The starting design was a 64-residue minibinder with three helices, modelled against an acyl dehydratase from Burkholderiales.

Target sequence: MSQSTLIEMPVADLNTLTPGGYFWEDLPVGFKYQTASRTITETDVVAFATLTGDLNRAHVDEEAARNGPFGRRIAHGQLVVSYMAGLNTRTVVNQLLEPSMLALLGTECRFLRPTFIGDTITVNIEVVEARPSSKPDRGIVKFRRNAVSQRGEVLVECMVSMMFKRKEVK

Starting binder: MDVEAALPDGTPEQQLALRRLFALLRRELGGDEEMAVKMARHIVERSPDASAEALERRFLPDAR

The binder's first helix lay against target V92, with binder E28 also reaching the target strand at Q34. Its second helix covered target Y22, F31 and L96, and its third rested on target L14, L17, V92 and Q95. All structures and outcomes here were computed, not measured, with each effect judged by comparing predicted interfaces. Every round mutated the best binder so far, called the parent sequence.

## Round 1: A54L and L60F

Both A54->L and L60->F fell in the third helix, where A54 had grazed target D13 and L14 and L60 had no steady contact. The variant scored above the starting design and became the parent sequence.

L54 settled against target A12, D13, L14 and L17, while F60 reached target V92. Binder H42 also gained target L96 and binder F59 made a backbone hydrogen bond to target Q95, though binder L24 lost V92. The larger side chains probably buried more nonpolar surface, but their shares cannot be separated.

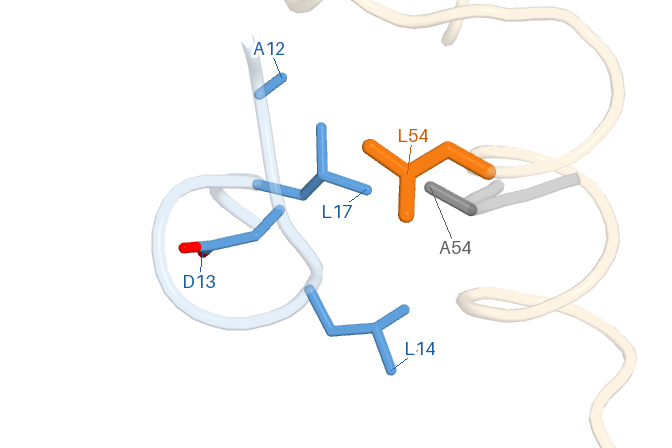
A54->L beside target A12, D13, L14 and L17, with the old side chain in gray, the new one in orange and target residues in blue. These views use one predicted model apiece and draw its polar contacts as dashes; some don't hold up in repeat predictions, and the text doesn't count them.

## Round 2: H42L, L54I and R58Y

This round combined H42->L, L54->I and R58->Y. H42 had hydrogen-bonded to the backbone of target G20 and touched G21, Y22 and L96. L54 had covered target A12, D13, L14 and L17, and R58 had lain along L14 and L17 while bonding to Q95.

The result scored far below the parent sequence, with no reliable placement on the target. Leucine cannot make histidine's side-chain hydrogen bond, and tyrosine lacks arginine's flexible reach, so several losses may have added up.

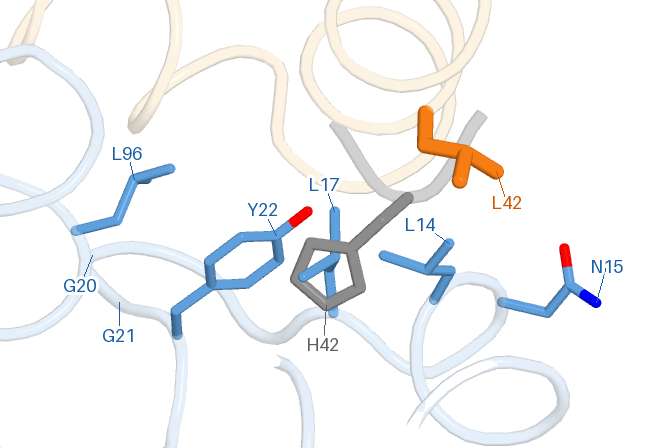
H42->L near target G20, G21, Y22 and L96.

## Round 3: M35V and L54I

M35->V changed a second-helix residue resting on target F31, and L54->I reshaped the contact with target A12, D13, L14 and L17. Together they scored below the parent sequence.

V35 still touched F31, but I54 kept only L14, and binder H42 lost target L96. Isoleucine branches closer to the backbone than leucine, which may have suited this patch less well.

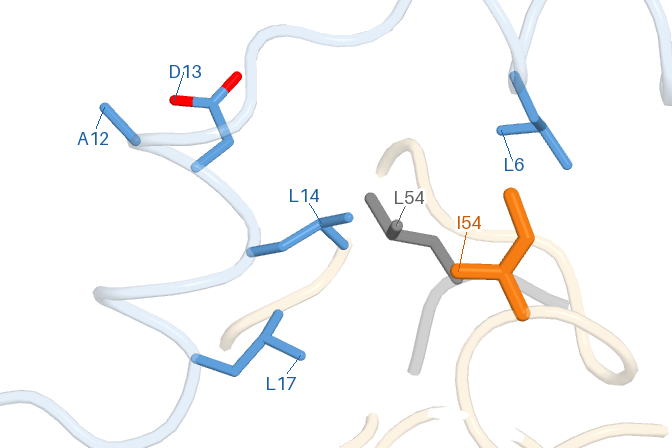
L54->I beside target A12, D13, L14 and L17.

## Round 4: L29S, F60Y and D62E

The mutations were L29->S, F60->Y and D62->E. The old residues had, respectively, touched target F31, touched target V92 and formed a salt bridge with target R90. This combination scored below the parent sequence.

All three interactions survived. Binder M35 gained target P28 and binder R58 bonded to target T18, while binder H42 lost target L96. Placing hydroxyls beside nonpolar groups may have carried a cost, but the contacts gave no clear explanation.

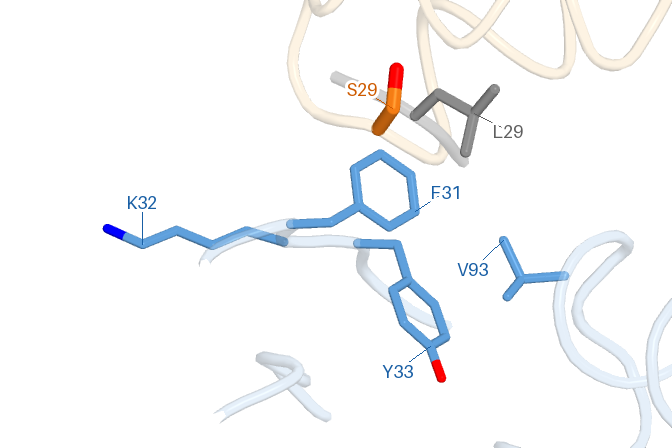
L29->S near target F31, K32, Y33 and V93.

## Round 5: E28N and R46S

E28->N came with R46->S. In the first helix, E28 had paired backbone to backbone with target Q34, leaned on T91 and V92, and hydrogen-bonded to the backbone of V92 and V93. R46 had only brushed the target loop from T18 to G21. The pair scored far below the parent sequence.

N28 retained just the Q34 bond, S46 touched target P19, and binder H42 lost target L96. Glutamate's carboxylate is a good acceptor for backbone NH groups, and the shorter, neutral asparagine probably could not stand in for it.

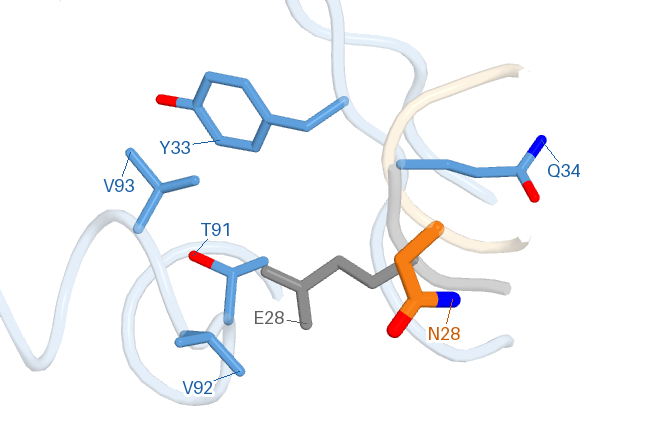
E28->N among target Q34, T91, V92 and V93.

## Round 6: R46L and D49N

R46->L replaced the arginine skimming target T18 to G21, and D49->N altered a loop residue with no steady contact. The variant scored below the parent sequence.

L46 rested on target P19, and N49 stayed clear of the target. A glycine-rich loop offers mostly polar backbone, which may favor arginine, though the contacts did not establish that.

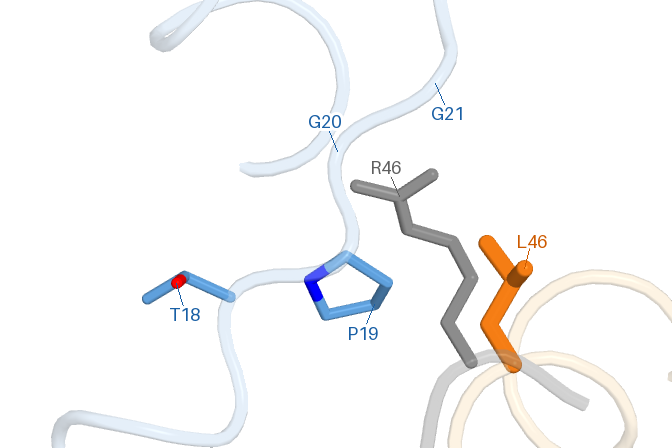
R46->L next to target T18, P19, G20 and G21.

## Round 7: G30M and S47Y

G30->M and S47->Y both changed binder loops. G30 had made no lasting contact, and S47 had barely reached target L17. This design scored above the parent sequence, and both mutations were carried forward.

M30 lay across target K32, Y33 and Q34. Y47 pressed on target L17 and hydrogen-bonded to the T18 backbone. Binder R46 gained target G20, while binder M39 lost target F31. Either new side chain could have helped by widening the interface, with flexible methionine well suited to lying along a strand.

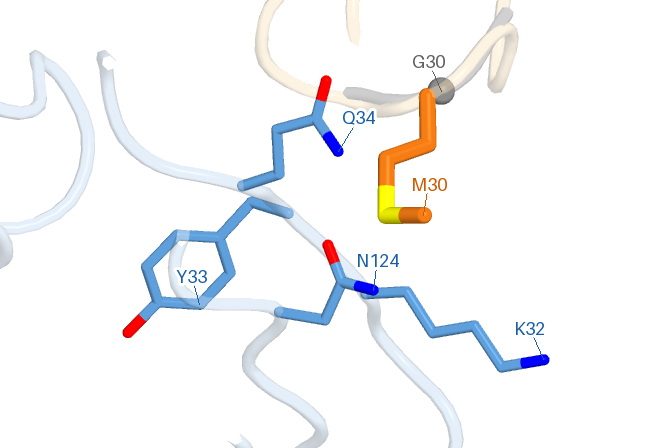
G30->M beside target K32, Y33 and Q34.

## Round 8: E28R and F59Q

Next came E28->R and F59->Q. E28 had held target Q34 and T91 to V93. F59, in the third helix, had touched target P19, V92 and Q95, with a backbone hydrogen bond to Q95. The outcome scored far below the parent sequence.

The model could not place this binder with confidence. Arginine cannot accept hydrogen bonds as glutamate does, and glutamine lacks an aromatic face, so either change could have been responsible.

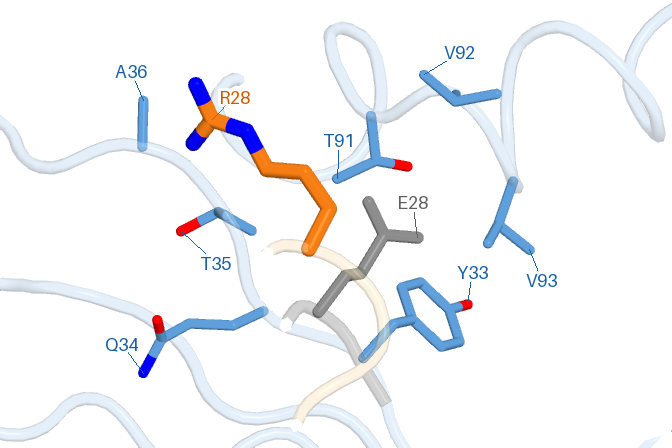
E28->R near target Q34, T91, V92 and V93.

## Round 9: E28K, L54K and F60A

This round made E28->K, L54->K and F60->A. E28 had engaged target Q34 and T91 to V93, L54 had touched D13, L14 and L17, and F60 had covered V92. The trio scored below the parent sequence.

K28 kept only the backbone bond to Q34, K54 kept only L17, and A60 lost steady contact. Binder M39 picked up target V92, but binder R58, F59 and D62 lost their respective links to target P19, Q95 (the hydrogen bond) and R90. Thinner contact at all three sites likely explained the drop.

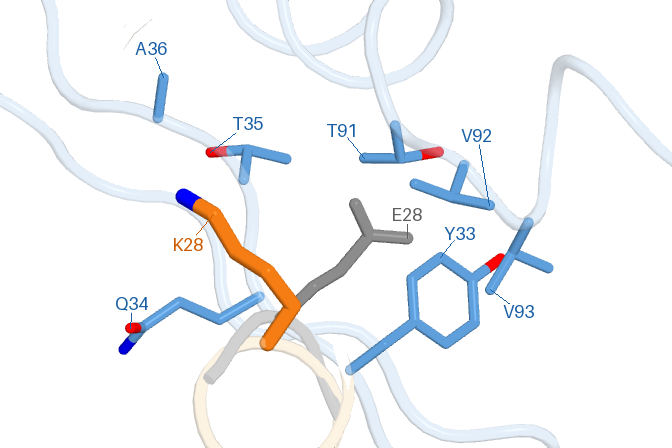
E28->K near target Q34, T91, V92 and V93.

## Round 10: L29A, Y47S and P61R

Here the mutations were L29->A, Y47->S and P61->R. L29 had touched target F31, Y47 had engaged target L17 and the T18 backbone, and P61 had no steady partner. The variant scored above the parent sequence and replaced it.

A29 still met F31, S47 only skimmed L17 and T18, and R61 brushed target R90. Binder R46 now hydrogen-bonded to the backbone of target P19 and G20, and binder I43 gained target L96. Binder R58 lost target P19 and a bond to the L17 backbone. Removing the tyrosine may have let R46 settle against the loop, though no mutation was tested alone.

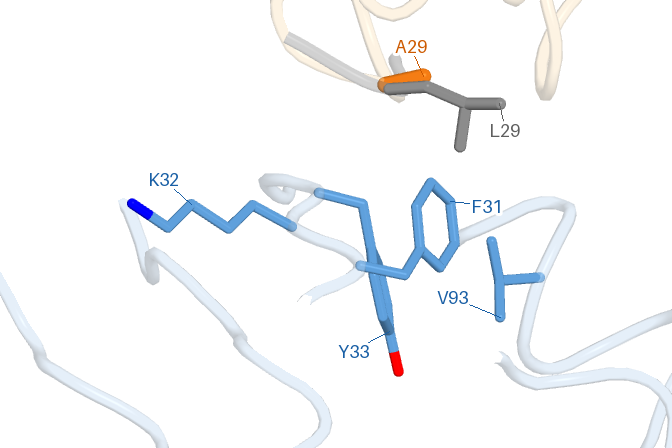
L29->A near target F31, K32, Y33 and V93.

## Round 11: E13M and L54V

E13->M changed a first-helix residue with no steady contact, while L54->V changed the leucine covering target A12, D13, L14 and L17. These scored far below the parent sequence.

The binder shifted, and neither new residue held the target. Binder H42 lost target L96, binder R46 its bond to target P19, and binder R58 target L17. Valine was probably too short to secure the third helix.

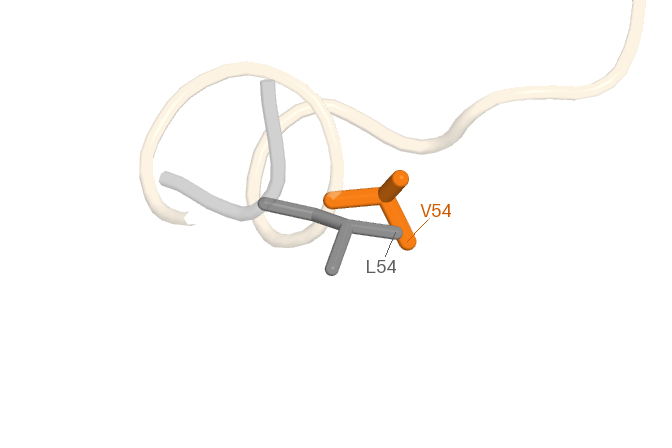
L54->V with the old binder laid onto the new pose and no target residue close enough to draw.

## Round 12: A52M, E53A and F59S

A52->M, E53->A and F59->S all lay in the third helix. Only F59 had steady contacts, touching target V92, Q95 and L96 and bonding to Q95 through backbone. The design scored far below the parent sequence.

No dependable binding arrangement emerged. Losing the phenyl ring was the likeliest cause, since serine could cover little of that largely nonpolar surface.

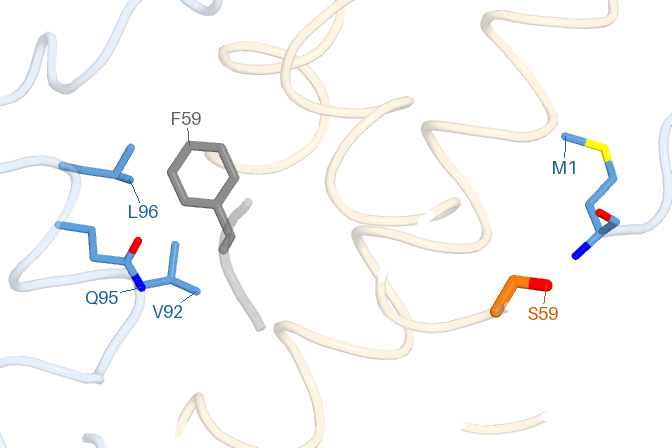
F59->S near target V92, Q95 and L96, with the variant laid onto the earlier design's pose.

## Round 13: R46M and R61F

Two arginines changed in R46->M and R61->F. R46 had bonded to the backbone of target P19 and G20, and R61 had grazed target R90. The pair scored below the parent sequence.

F61 rested on R90, but M46 barely reached G20, and binder R58 lost target L14. Methionine cannot donate side-chain hydrogen bonds, a loss that probably outweighed the added contact.

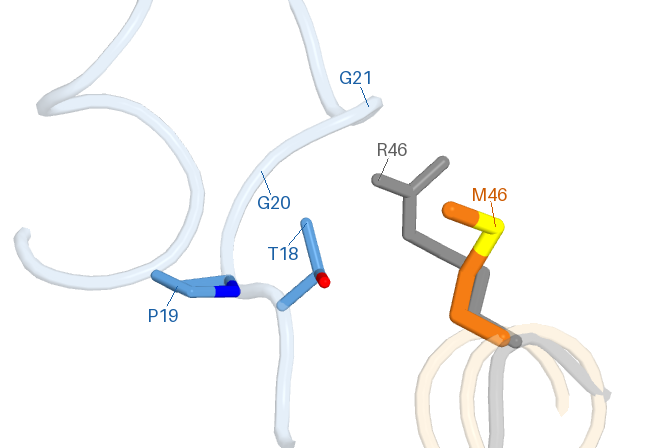
R46->M next to target T18, P19, G20 and G21.

## Round 14: L16H and E28L

L16->H and E28->L both altered the first helix. L16 had no steady contact, whereas E28 had gripped target Q34 and T91 to V93. This variant scored far below the parent sequence.

Its placement was uncertain. Leucine would leave the V92 and V93 backbone without an acceptor, although histidine at 16 might also have disturbed the binder's fold.

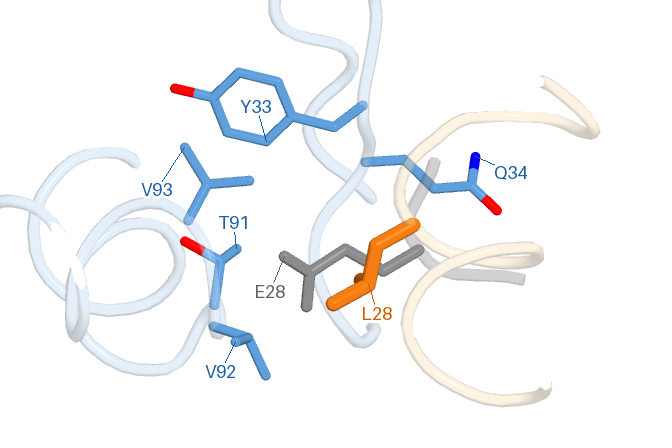
E28->L near target Q34, T91, V92 and V93, with the variant laid onto the earlier design's pose.

## Round 15: E28L and L54N

E28->L was now paired with L54->N, changing the contacts with target Q34 and T91 to V93 and with target A12, D13, L14 and L17. The combination scored far below the parent sequence.

Again the model found no trustworthy pose. A hydrogen-bonding site had received a nonpolar residue and a largely nonpolar site a polar one, and both mismatches plausibly contributed.

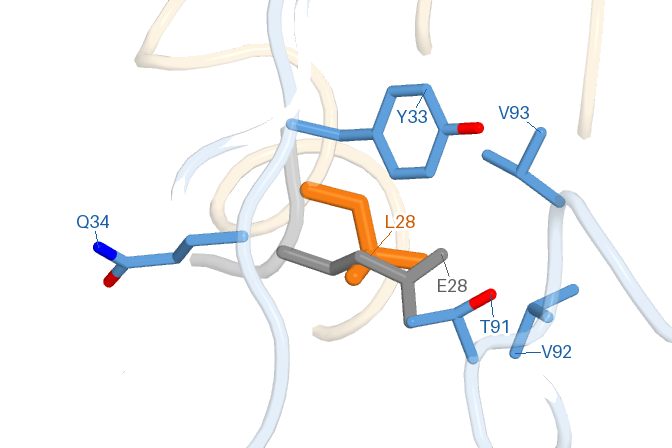
E28->L beside target Q34, T91, V92 and V93, with this variant overlaid on the earlier design's pose.

## Round 16: R20Q and A52T

R20->Q in the first helix and A52->T in the third replaced residues without steady target contacts. The result scored below the parent sequence.

Neither new residue engaged the target. Binder D32 gained target F31 and binder H42 lost target L96, but the contacts did not really explain the decline.

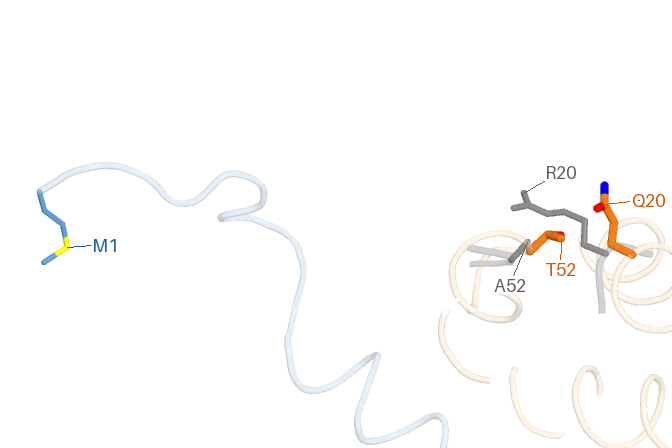
R20->Q and A52->T, shown with target M1.

## Round 17: E28R and D62S

E28->R and D62->S replaced two acidic residues. E28 had bonded to target Q34, V92 and V93, and D62 had formed the salt bridge with target R90. Together they scored far below the parent sequence.

The binder had no convincing placement. Both carboxylate interactions were likely forfeited, and poor outcomes had now accompanied asparagine, arginine, lysine and leucine at 28.

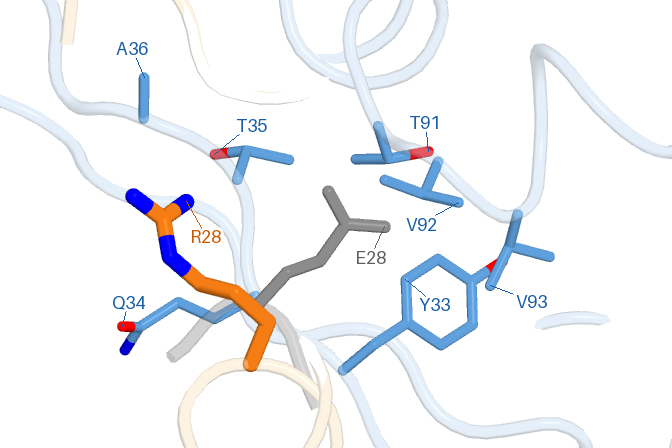
E28->R beside target Q34, T91, V92 and V93.

## Round 18: D49K and L54F

D49->K changed a loop residue that had brushed target A12, and L54->F changed the contact with target A12, D13, L14 and L17. The variant scored far below the parent sequence.

The binder adopted a different pose, with F54 on target P19 and K49 making no steady contact. The rigid ring may not have fitted where leucine had, though the charge reversal could also have mattered.

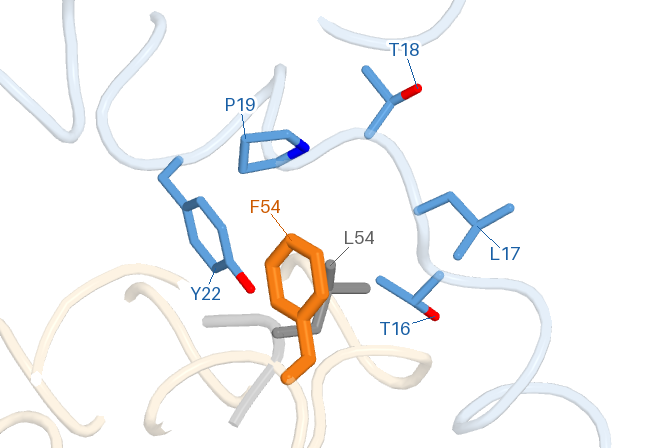
L54->F near target L17, T18, P19 and Y22, with the old binder laid onto the new pose.

## What the target wants

The best design came from round 10. It scored far above the start, had a confidently predicted interface, and carried L29->A, G30->M, A54->L, L60->F and P61->R.

Final binder: MDVEAALPDGTPEQQLALRRLFALLRREAMGDEEMAVKMARHIVERSPDASAELLERRFFRDAR

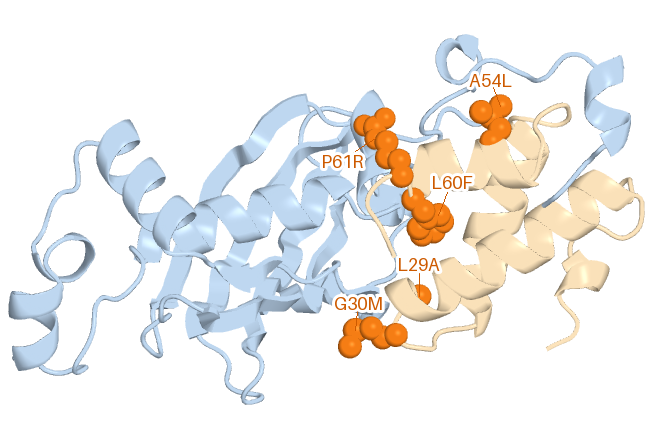
The final complex, with the target in pale blue, the binder in pale orange and side chains that differ from the start as orange spheres.

Mutations always came in groups, so single-position lessons remain inferences. The predictions favor glutamate at binder position 28, bonding to the backbone of target V92 and V93, and leucine at 54, against target L14 and L17. They also favor phenylalanines at 59 and 60 over target V92, and methionine at 30 along target K32 to Q34. Binder M35, M39 and I43 supply further nonpolar cover around target F31, Y22 and L96, while alanine suffices at 29.

Around that nonpolar surface, the predictions favor polar partners: binder H42 and R46 for the backbone of the target's P19 and G20 loop, binder R58 for target Q95, and binder D62 for target R90. They argue against replacing the carboxylate at 28, putting small or polar residues at 59, or removing the hydrogen-bond donor at 46. At 54, they disfavor even other nonpolar residues, suggesting that leucine's shape matters as much as its hydrophobicity.